The starting design is a 66-residue minibinder that lays an N-terminal loop and two helices across the strands of a bacterial DUF1579 domain-containing protein.

Target: MTTDFIGRPHDFDFLVGRWHIANRRLRERHVGCTEWIHFDATTQAFSHLGGLVSVDDNVFTDLGAGGLSFRTLDVAARRWNIYWVSSRDGKLSAPVSGGWNGDRGEFLGTDEDGGRTVRARFLWERLGPDRARWSQDFATIGQDGAPDGPWETNWVMDFSRLAG

Starting design: MARNYSFETLMNFMRQLVESMDGSISKRQIEIILKAFLILMKENGKSEEQIEEAKKEFKERVKEKK

Here is the predicted structure of the unmutated complex.
Amino acid sequence: MTTDFIGRPHDFDFLVGRWHIANRRLRERHVGCTEWIHFDATTQAFSHLGGLVSVDDNVFTDLGAGGLSFRTLDVAARRWNIYWVSSRDGKLSAPVSGGWNGDRGEFLGTDEDGGRTVRARFLWERLGPDRARWSQDFATIGQDGAPDGPWETNWVMDFSRLAG
Amino acid sequence: MARNYSFETLMNFMRQLVESMDGSISKRQIEIILKAFLILMKENGKSEEQIEEAKKEFKERVKEKK
Repeated sequence: MTTDFIGRPHDFDFLVGRWHIANRRLRERHVGCTEWIHFDATTQAFSHLGGLVSVDDNVFTDLGAGGLSFRTLDVAARRWNIYWVSSRDGKLSAPVSGGWNGDRGEFLGTDEDGGRTVRARFLWERLGPDRARWSQDFATIGQDGAPDGPWETNWVMDFSRLAG
Repeated sequence: MARNYSFETLMNFMRQLVESMDGSISKRQIEIILKAFLILMKENGKSEEQIEEAKKEFKERVKEKK
């Protein structure tokens, strides 16, 4: 974790409640694609253990699929770990880890894309009490394990709070 | 929750979560993760008996991983 992004209790409390999510996802990654697939989702988020745990349950409206975000704060490390569990098969994705700097959150890890390991970055923005944004970036990794390409954003979620 | 995950799905999640733990993970962090997982089970409507079973298995798997 960089010195600019620190995890603190209650960092995800802004997310508590119900949200509509306007999604866009890049059709193909790291090929210069400019085509985005758009779909809707809803989520309901909760905070537990005095702000040390954040959970939300995403449902992609037209797909019948979704997943669970499970976020825990490592207090000593001042670092959040964010896990994704697919509703399709219950598999846990490798976590991303990070924290917040003001209203911007940055979380780093690795993921798999087409059988290839990639660098993964989640970016969060708190945009007031009823708006937020999350995005996912991938970067390809060279044979020596170092990044060999720029970050490419491949998924954006625009959150709008729902009543109730 | 908007979705009710099955007991077996949640147990598989717990097993993978323990497997992903860094060997240097602190006792405090392990306890936070266990508490968070048990809350998840309660929110998914699991019985006290199921929750106790999960707690027991979590502790056993953490002990084995050491």

In the binder's loop, Arg3 and Tyr5 hydrogen-bond to target Asp57. On the first helix, Phe13 and Leu17 cover a largely hydrophobic patch formed by target Phe70, Tyr83, Val85 and Leu92. The second helix runs from target Asp74 and Val75 toward His48 and Leu68. All structures and outcomes here are computed predictions, not laboratory measurements. Each step alters the baseline, the best binder so far.

The first substitution, F37A, trims a second-helix ring that only grazes target Phe70. Benchmarked against the baseline, the variant ranks lower for predicted binding. It has no reliable pose, and the ring may be supporting the binder's own fold.

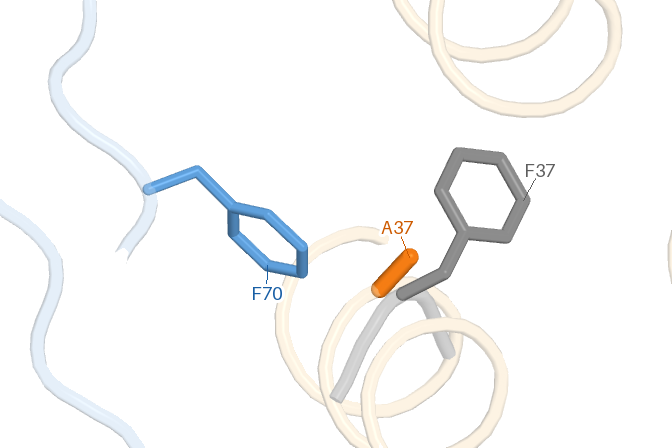
F37A overlaid on the baseline pose near target Phe70, with the old side chain gray, the new one orange and the target blue. In every panel, a dashed line is a polar contact in that particular model; the text goes by what most predictions agree on, which may be fewer bonds.

I32W enlarges a second-helix residue resting on target Leu52. Under this substitution, the interface is predicted to weaken. The binder cannot be placed with confidence, perhaps because the indole is too bulky here.

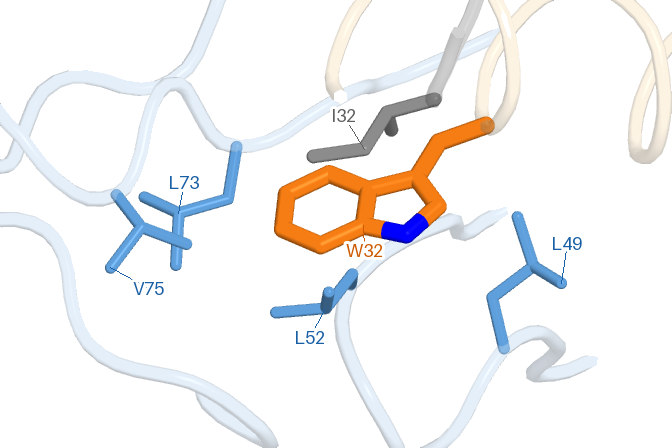
I32W beside target Leu49, Leu52, Leu73 and Val75.

I32S+I39T puts small polar residues where isoleucines meet target Leu52, His48 and Leu49. The pair probably impairs binding, by the prediction. No dependable pose emerges; lost hydrophobic cover at either site could be responsible.

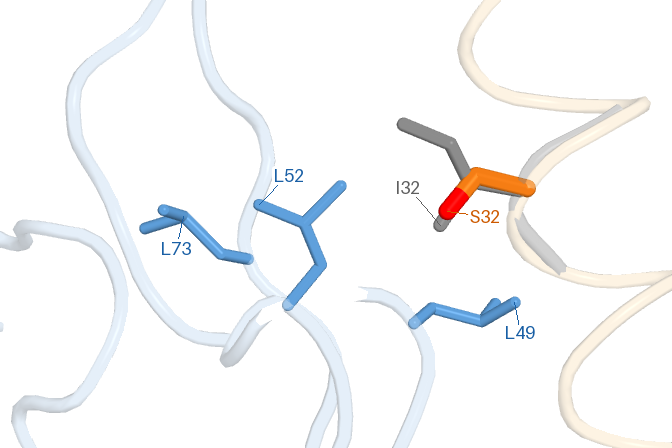
I32S overlaid on the baseline pose near target Leu49, Leu52 and Leu73.

I33Q replaces a second-helix residue that brushes target Phe70 and Thr72. Engineered into the baseline, it greatly tightens predicted binding and is carried forward. Gln33 hydrogen-bonds to target Tyr83, suggesting that an amide suits this polar rim of the hydrophobic patch.

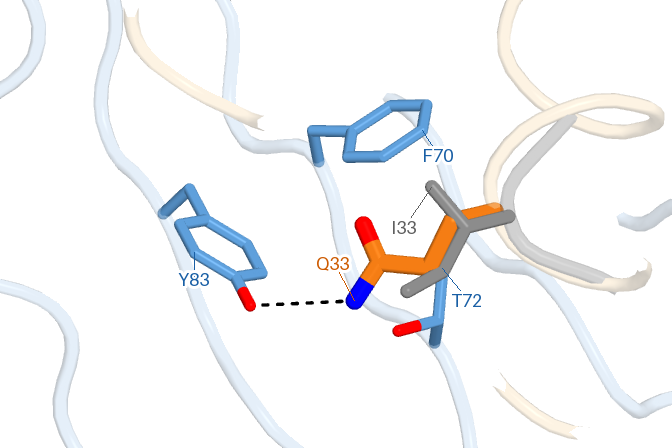
I33Q with target Phe70, Thr72 and Tyr83.

E43K reverses the charge of a second-helix residue hydrogen-bonded to target His48. For this variant, predicted affinity falls. Lys43 lies against target Phe46 instead, and binder Gln33 loses its bond to target Tyr83, so the cost may extend beyond the substituted site.

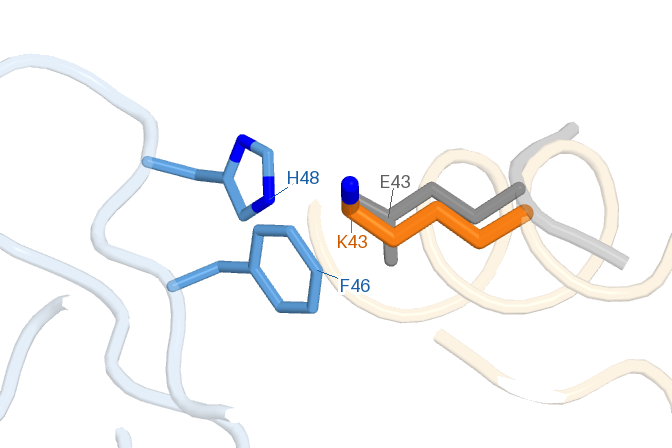
E43K with target Phe46 and His48.

R3A+Q29M removes the arginine now salt-bridged to target Asp57 and a second-helix glutamine lying against target Asp74. Compared with the baseline, the variant ranks far lower for predicted binding. Its placement is uncertain. Losing the salt bridge is a plausible cause, though neither substitution is isolated.

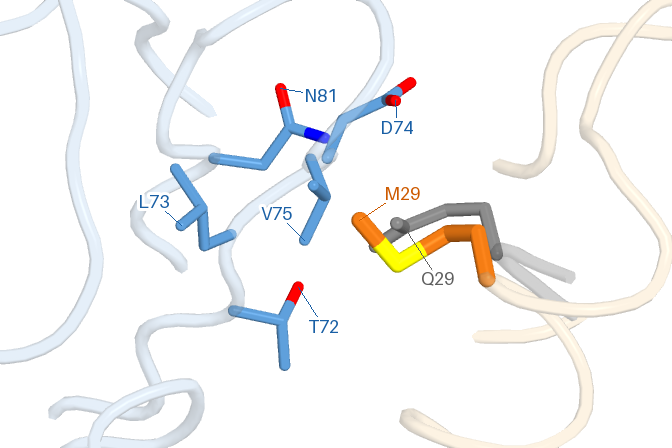
Q29M near target Thr72, Asp74 and Asn81.

F13Y+I39W alters the ring seated on target Phe70, Val85 and Leu92, along with the isoleucine on target His48 and Leu49. Under this pair, the interface is expected to become much weaker. No convincing pose results, which could reflect a buried hydroxyl, an oversized indole or both.

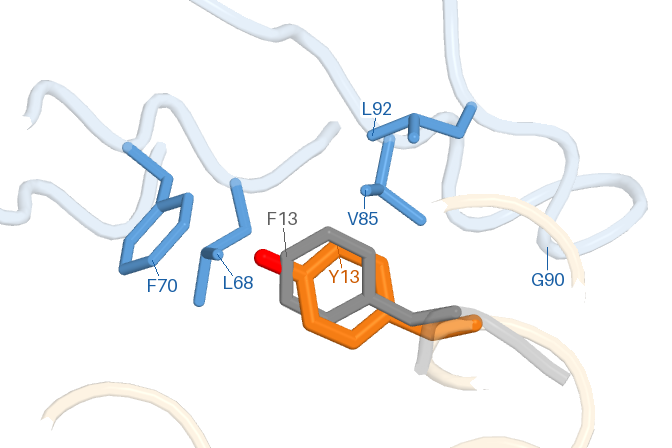
F13Y among target Phe70, Val85 and Leu92.

Y5N+I32R changes the tyrosine that bonds to target Asp57 and leans on Ser87, plus an isoleucine now only skimming target Leu49, Leu52, Val53 and Leu73. The prediction is that this probably impairs binding severely. The pose is unresolved; asparagine may be too short, and arginine poorly suited to nonpolar neighbours.

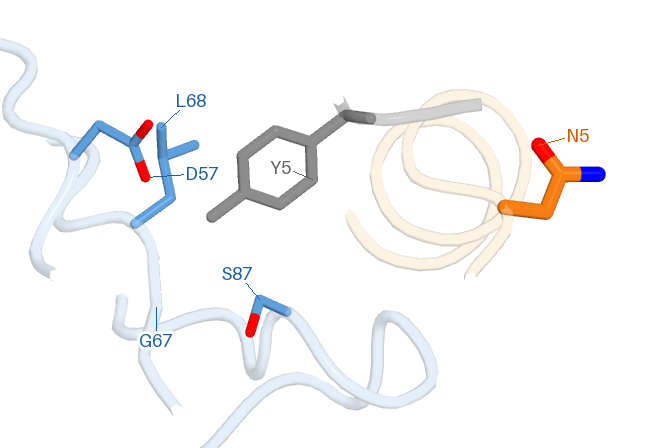
Y5N overlaid on the baseline pose near target Asp57, Leu68 and Ser87.

F37L+L40M exchanges two second-helix hydrophobes, the first close to target Phe70 and the second against target Leu68. Built into the baseline, the pair sharply loosens predicted binding. There is no trustworthy pose to inspect, but shape may matter here as well as hydrophobicity.

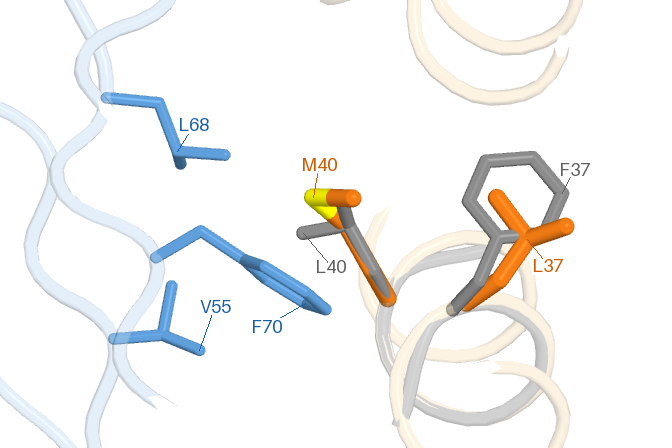
F37L+L40M overlaid on the baseline pose near target Val55, Leu68 and Phe70.

T9D+L17M alters the first helix, where Thr9 scarcely reaches target Gly90 and Leu17 sits on target Phe70 and Tyr83. For this variant, computed affinity falls steeply. No clear pose emerges, and either the added charge or methionine's flexibility could be at fault.

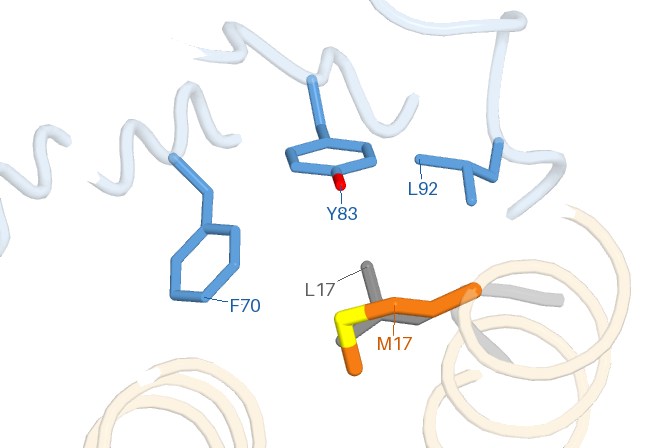
L17M with target Phe70, Tyr83 and Leu92.

R3M+L17V replaces the arginine paired with target Asp57 and shortens the leucine on target Phe70 and Tyr83. Against the baseline, it ranks far lower for predicted binding. Met3 touches the aspartate without pairing charges, and Val17 keeps only the tyrosine contact. These losses apparently outweigh gains elsewhere, including a bond from binder Gln33 to target Thr72.

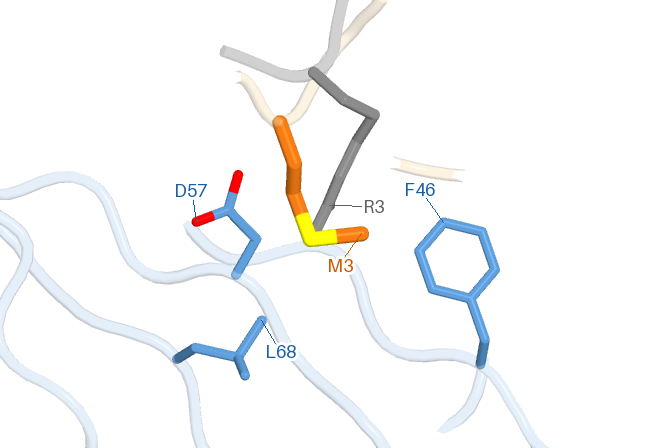
R3M with target Phe46, Asp57 and Leu68.

M1T+R3E changes the terminal methionine, in faint contact with target Gln44, and the arginine bridging to target Asp57. Under these substitutions, the modelled interface becomes much weaker. The binder finds no reliable placement, plausibly because the new glutamate and the aspartate repel each other.

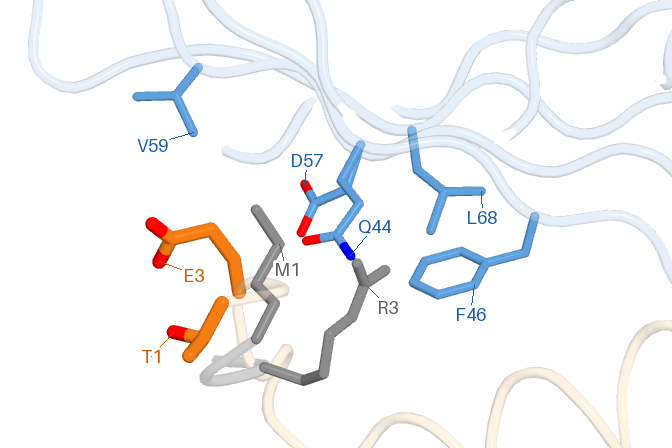
M1T+R3E near target Gln44, Phe46 and Asp57.

R3K+Y5F makes conservative swaps at the loop residues that hold target Asp57 by salt bridge and hydrogen bond. As modelled, the pair probably impairs binding greatly. Lys3 hardly reaches the aspartate, while Phe5 rests on target Gly67, Leu68, Val85 and Ser87 with no hydroxyl to offer. Binder Gln33 also lets go of target Tyr83. Positive charge alone seems insufficient in this loop.

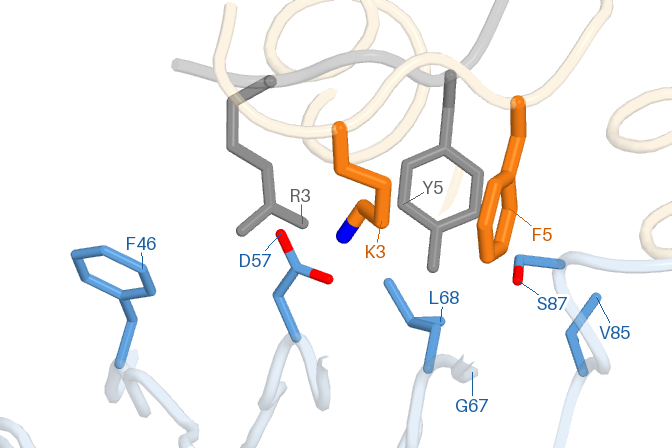
R3K+Y5F with target Asp57, Leu68, Val85 and Ser87.

Q29Y+Q33V replaces the glutamine against target Asp74 and the one bonded to target Tyr83. Introduced into the baseline, the pair loosens predicted binding drastically. Tyr29 hydrogen-bonds to target Thr72 and Asn81, but Val33 merely touches Thr72. The missing bond to target Tyr83 may cost more than the new ring supplies.

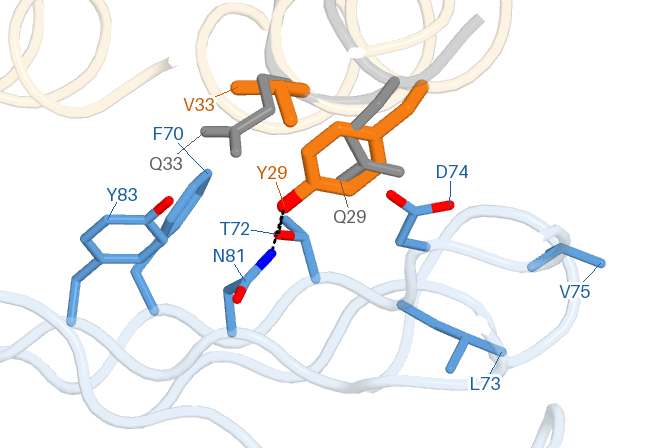
Q29Y+Q33V with target Thr72, Asp74, Asn81 and Tyr83.

A2F+Q29Y places rings at a loop alanine with no steady target contact and at the glutamine beside target Asp74. For this variant, predicted affinity rises, and it becomes the baseline. Phe2 settles on target Phe46, Asp57 and Leu68. Tyr29 lies along target Thr72 to Asp74, bonding to Thr72 and Asn81, while binder Gln33 bonds to both target Thr72 and Tyr83. Either ring may contribute, and the contrast with the previous step is consistent with a need for Gln33.

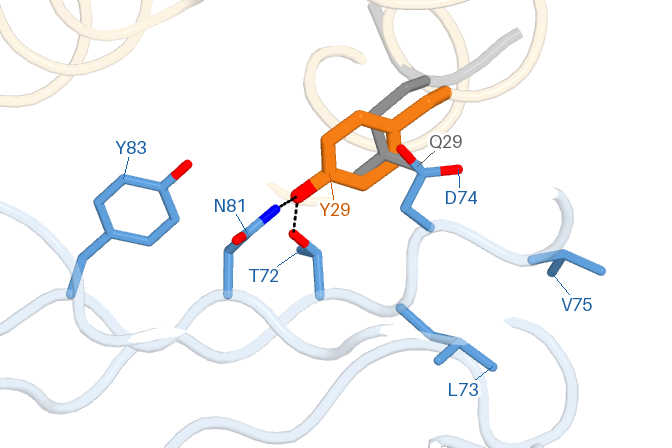
Q29Y with target Thr72, Leu73, Asp74 and Asn81.

R3I removes an arginine that now salt-bridges to target Asp57, touches Val59, and hydrogen-bonds to Ser87 and the Asn58 backbone. Benchmarked against the new baseline, the variant ranks far lower for predicted binding. It lacks a credible pose, probably because a branched hydrocarbon cannot sustain that polar network.

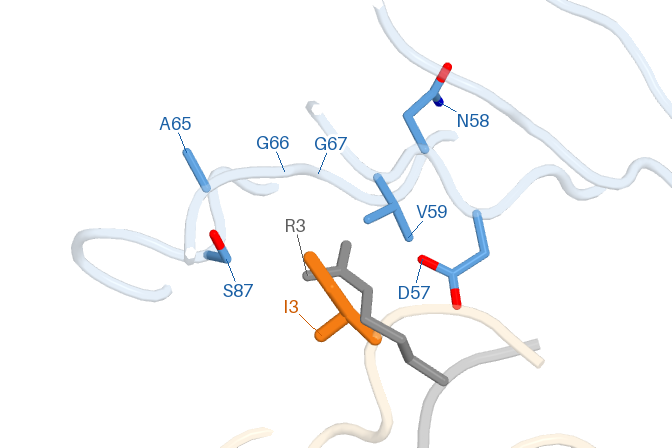
R3I near target Asp57, Asn58, Val59 and Ser87.

Y5F+E43K changes the residues hydrogen-bonded to target Asp57 and His48, respectively. Under this pair, the predicted interface is about as strong as before, and the baseline stays. Phe5 rests on target Gly67, Leu68 and Ser87. This time Lys43 bonds to target His48 while contacting Phe46 and Val55. The added packing may offset the lost hydroxyl, and the earlier setbacks with these substitutions suggest that context matters.

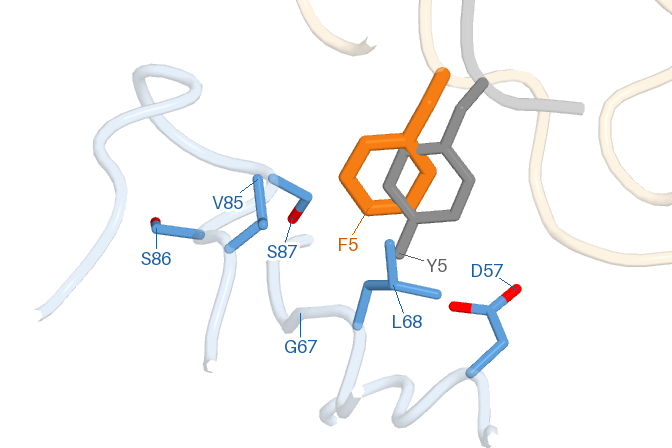
Y5F with target Asp57, Gly67, Leu68 and Ser87.

Y29W+F37L replaces the tyrosine bonded to target Thr72 and Asn81 and the phenylalanine at the edge of target Phe70. By the prediction, the pair probably impairs binding heavily and is set aside. With no secure pose, contacts cannot show whether the lost hydroxyl or the smaller residue at binder position 37 is to blame.

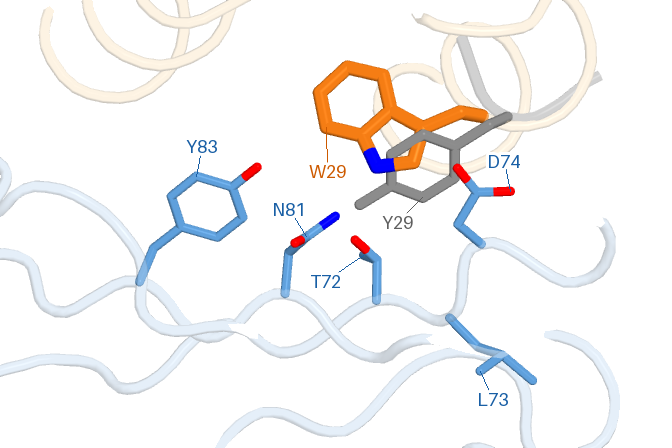
Y29W overlaid on the baseline pose near target Thr72, Asp74 and Asn81.

The best design overall is A2F+Q29Y+I33Q, which has a confidently modelled interface and is predicted to bind far better than the start.

Final design: MFRNYSFETLMNFMRQLVESMDGSISKRYIEIQLKAFLILMKENGKSEEQIEEAKKEFKERVKEKK

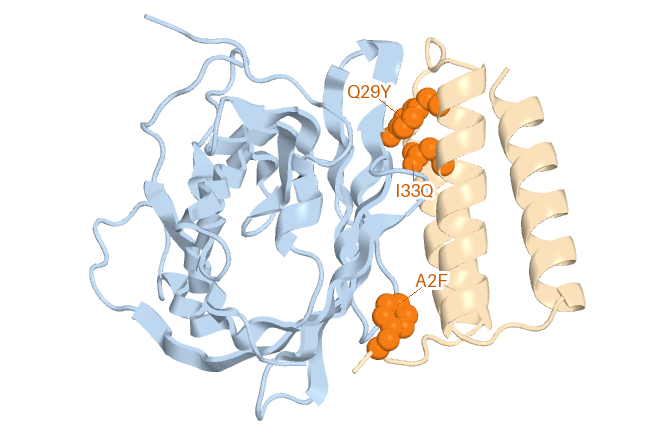
The final complex, with the target pale blue, the binder pale orange and the side chains of A2F+Q29Y+I33Q as orange spheres.

Against this target, the predictions favor a hydrophobic centre flanked by well-placed polar groups. In the binder's loop they favor arginine at position 3, facing target Asp57. On the second helix they favor glutamine at 33, within reach of target Thr72 and Tyr83. Phenylalanine at 2 and tyrosine at 29 help as a pair, adding aromatic packing at both ends and hydrogen bonds to target Thr72 and Asn81.

Between these anchors, the predictions favor keeping binder Phe13, Leu17, Ile32, Phe37, Ile39 and Leu40, although only positions 32 and 37 are tested alone. Binder positions 5 and 43 tolerate phenylalanine and lysine together in the final design, without benefit. The changes to avoid are replacing Arg3, putting a branched hydrophobe at 33, placing a bulky or polar residue at 32, and shrinking Phe37 merely because it makes so little contact with the target.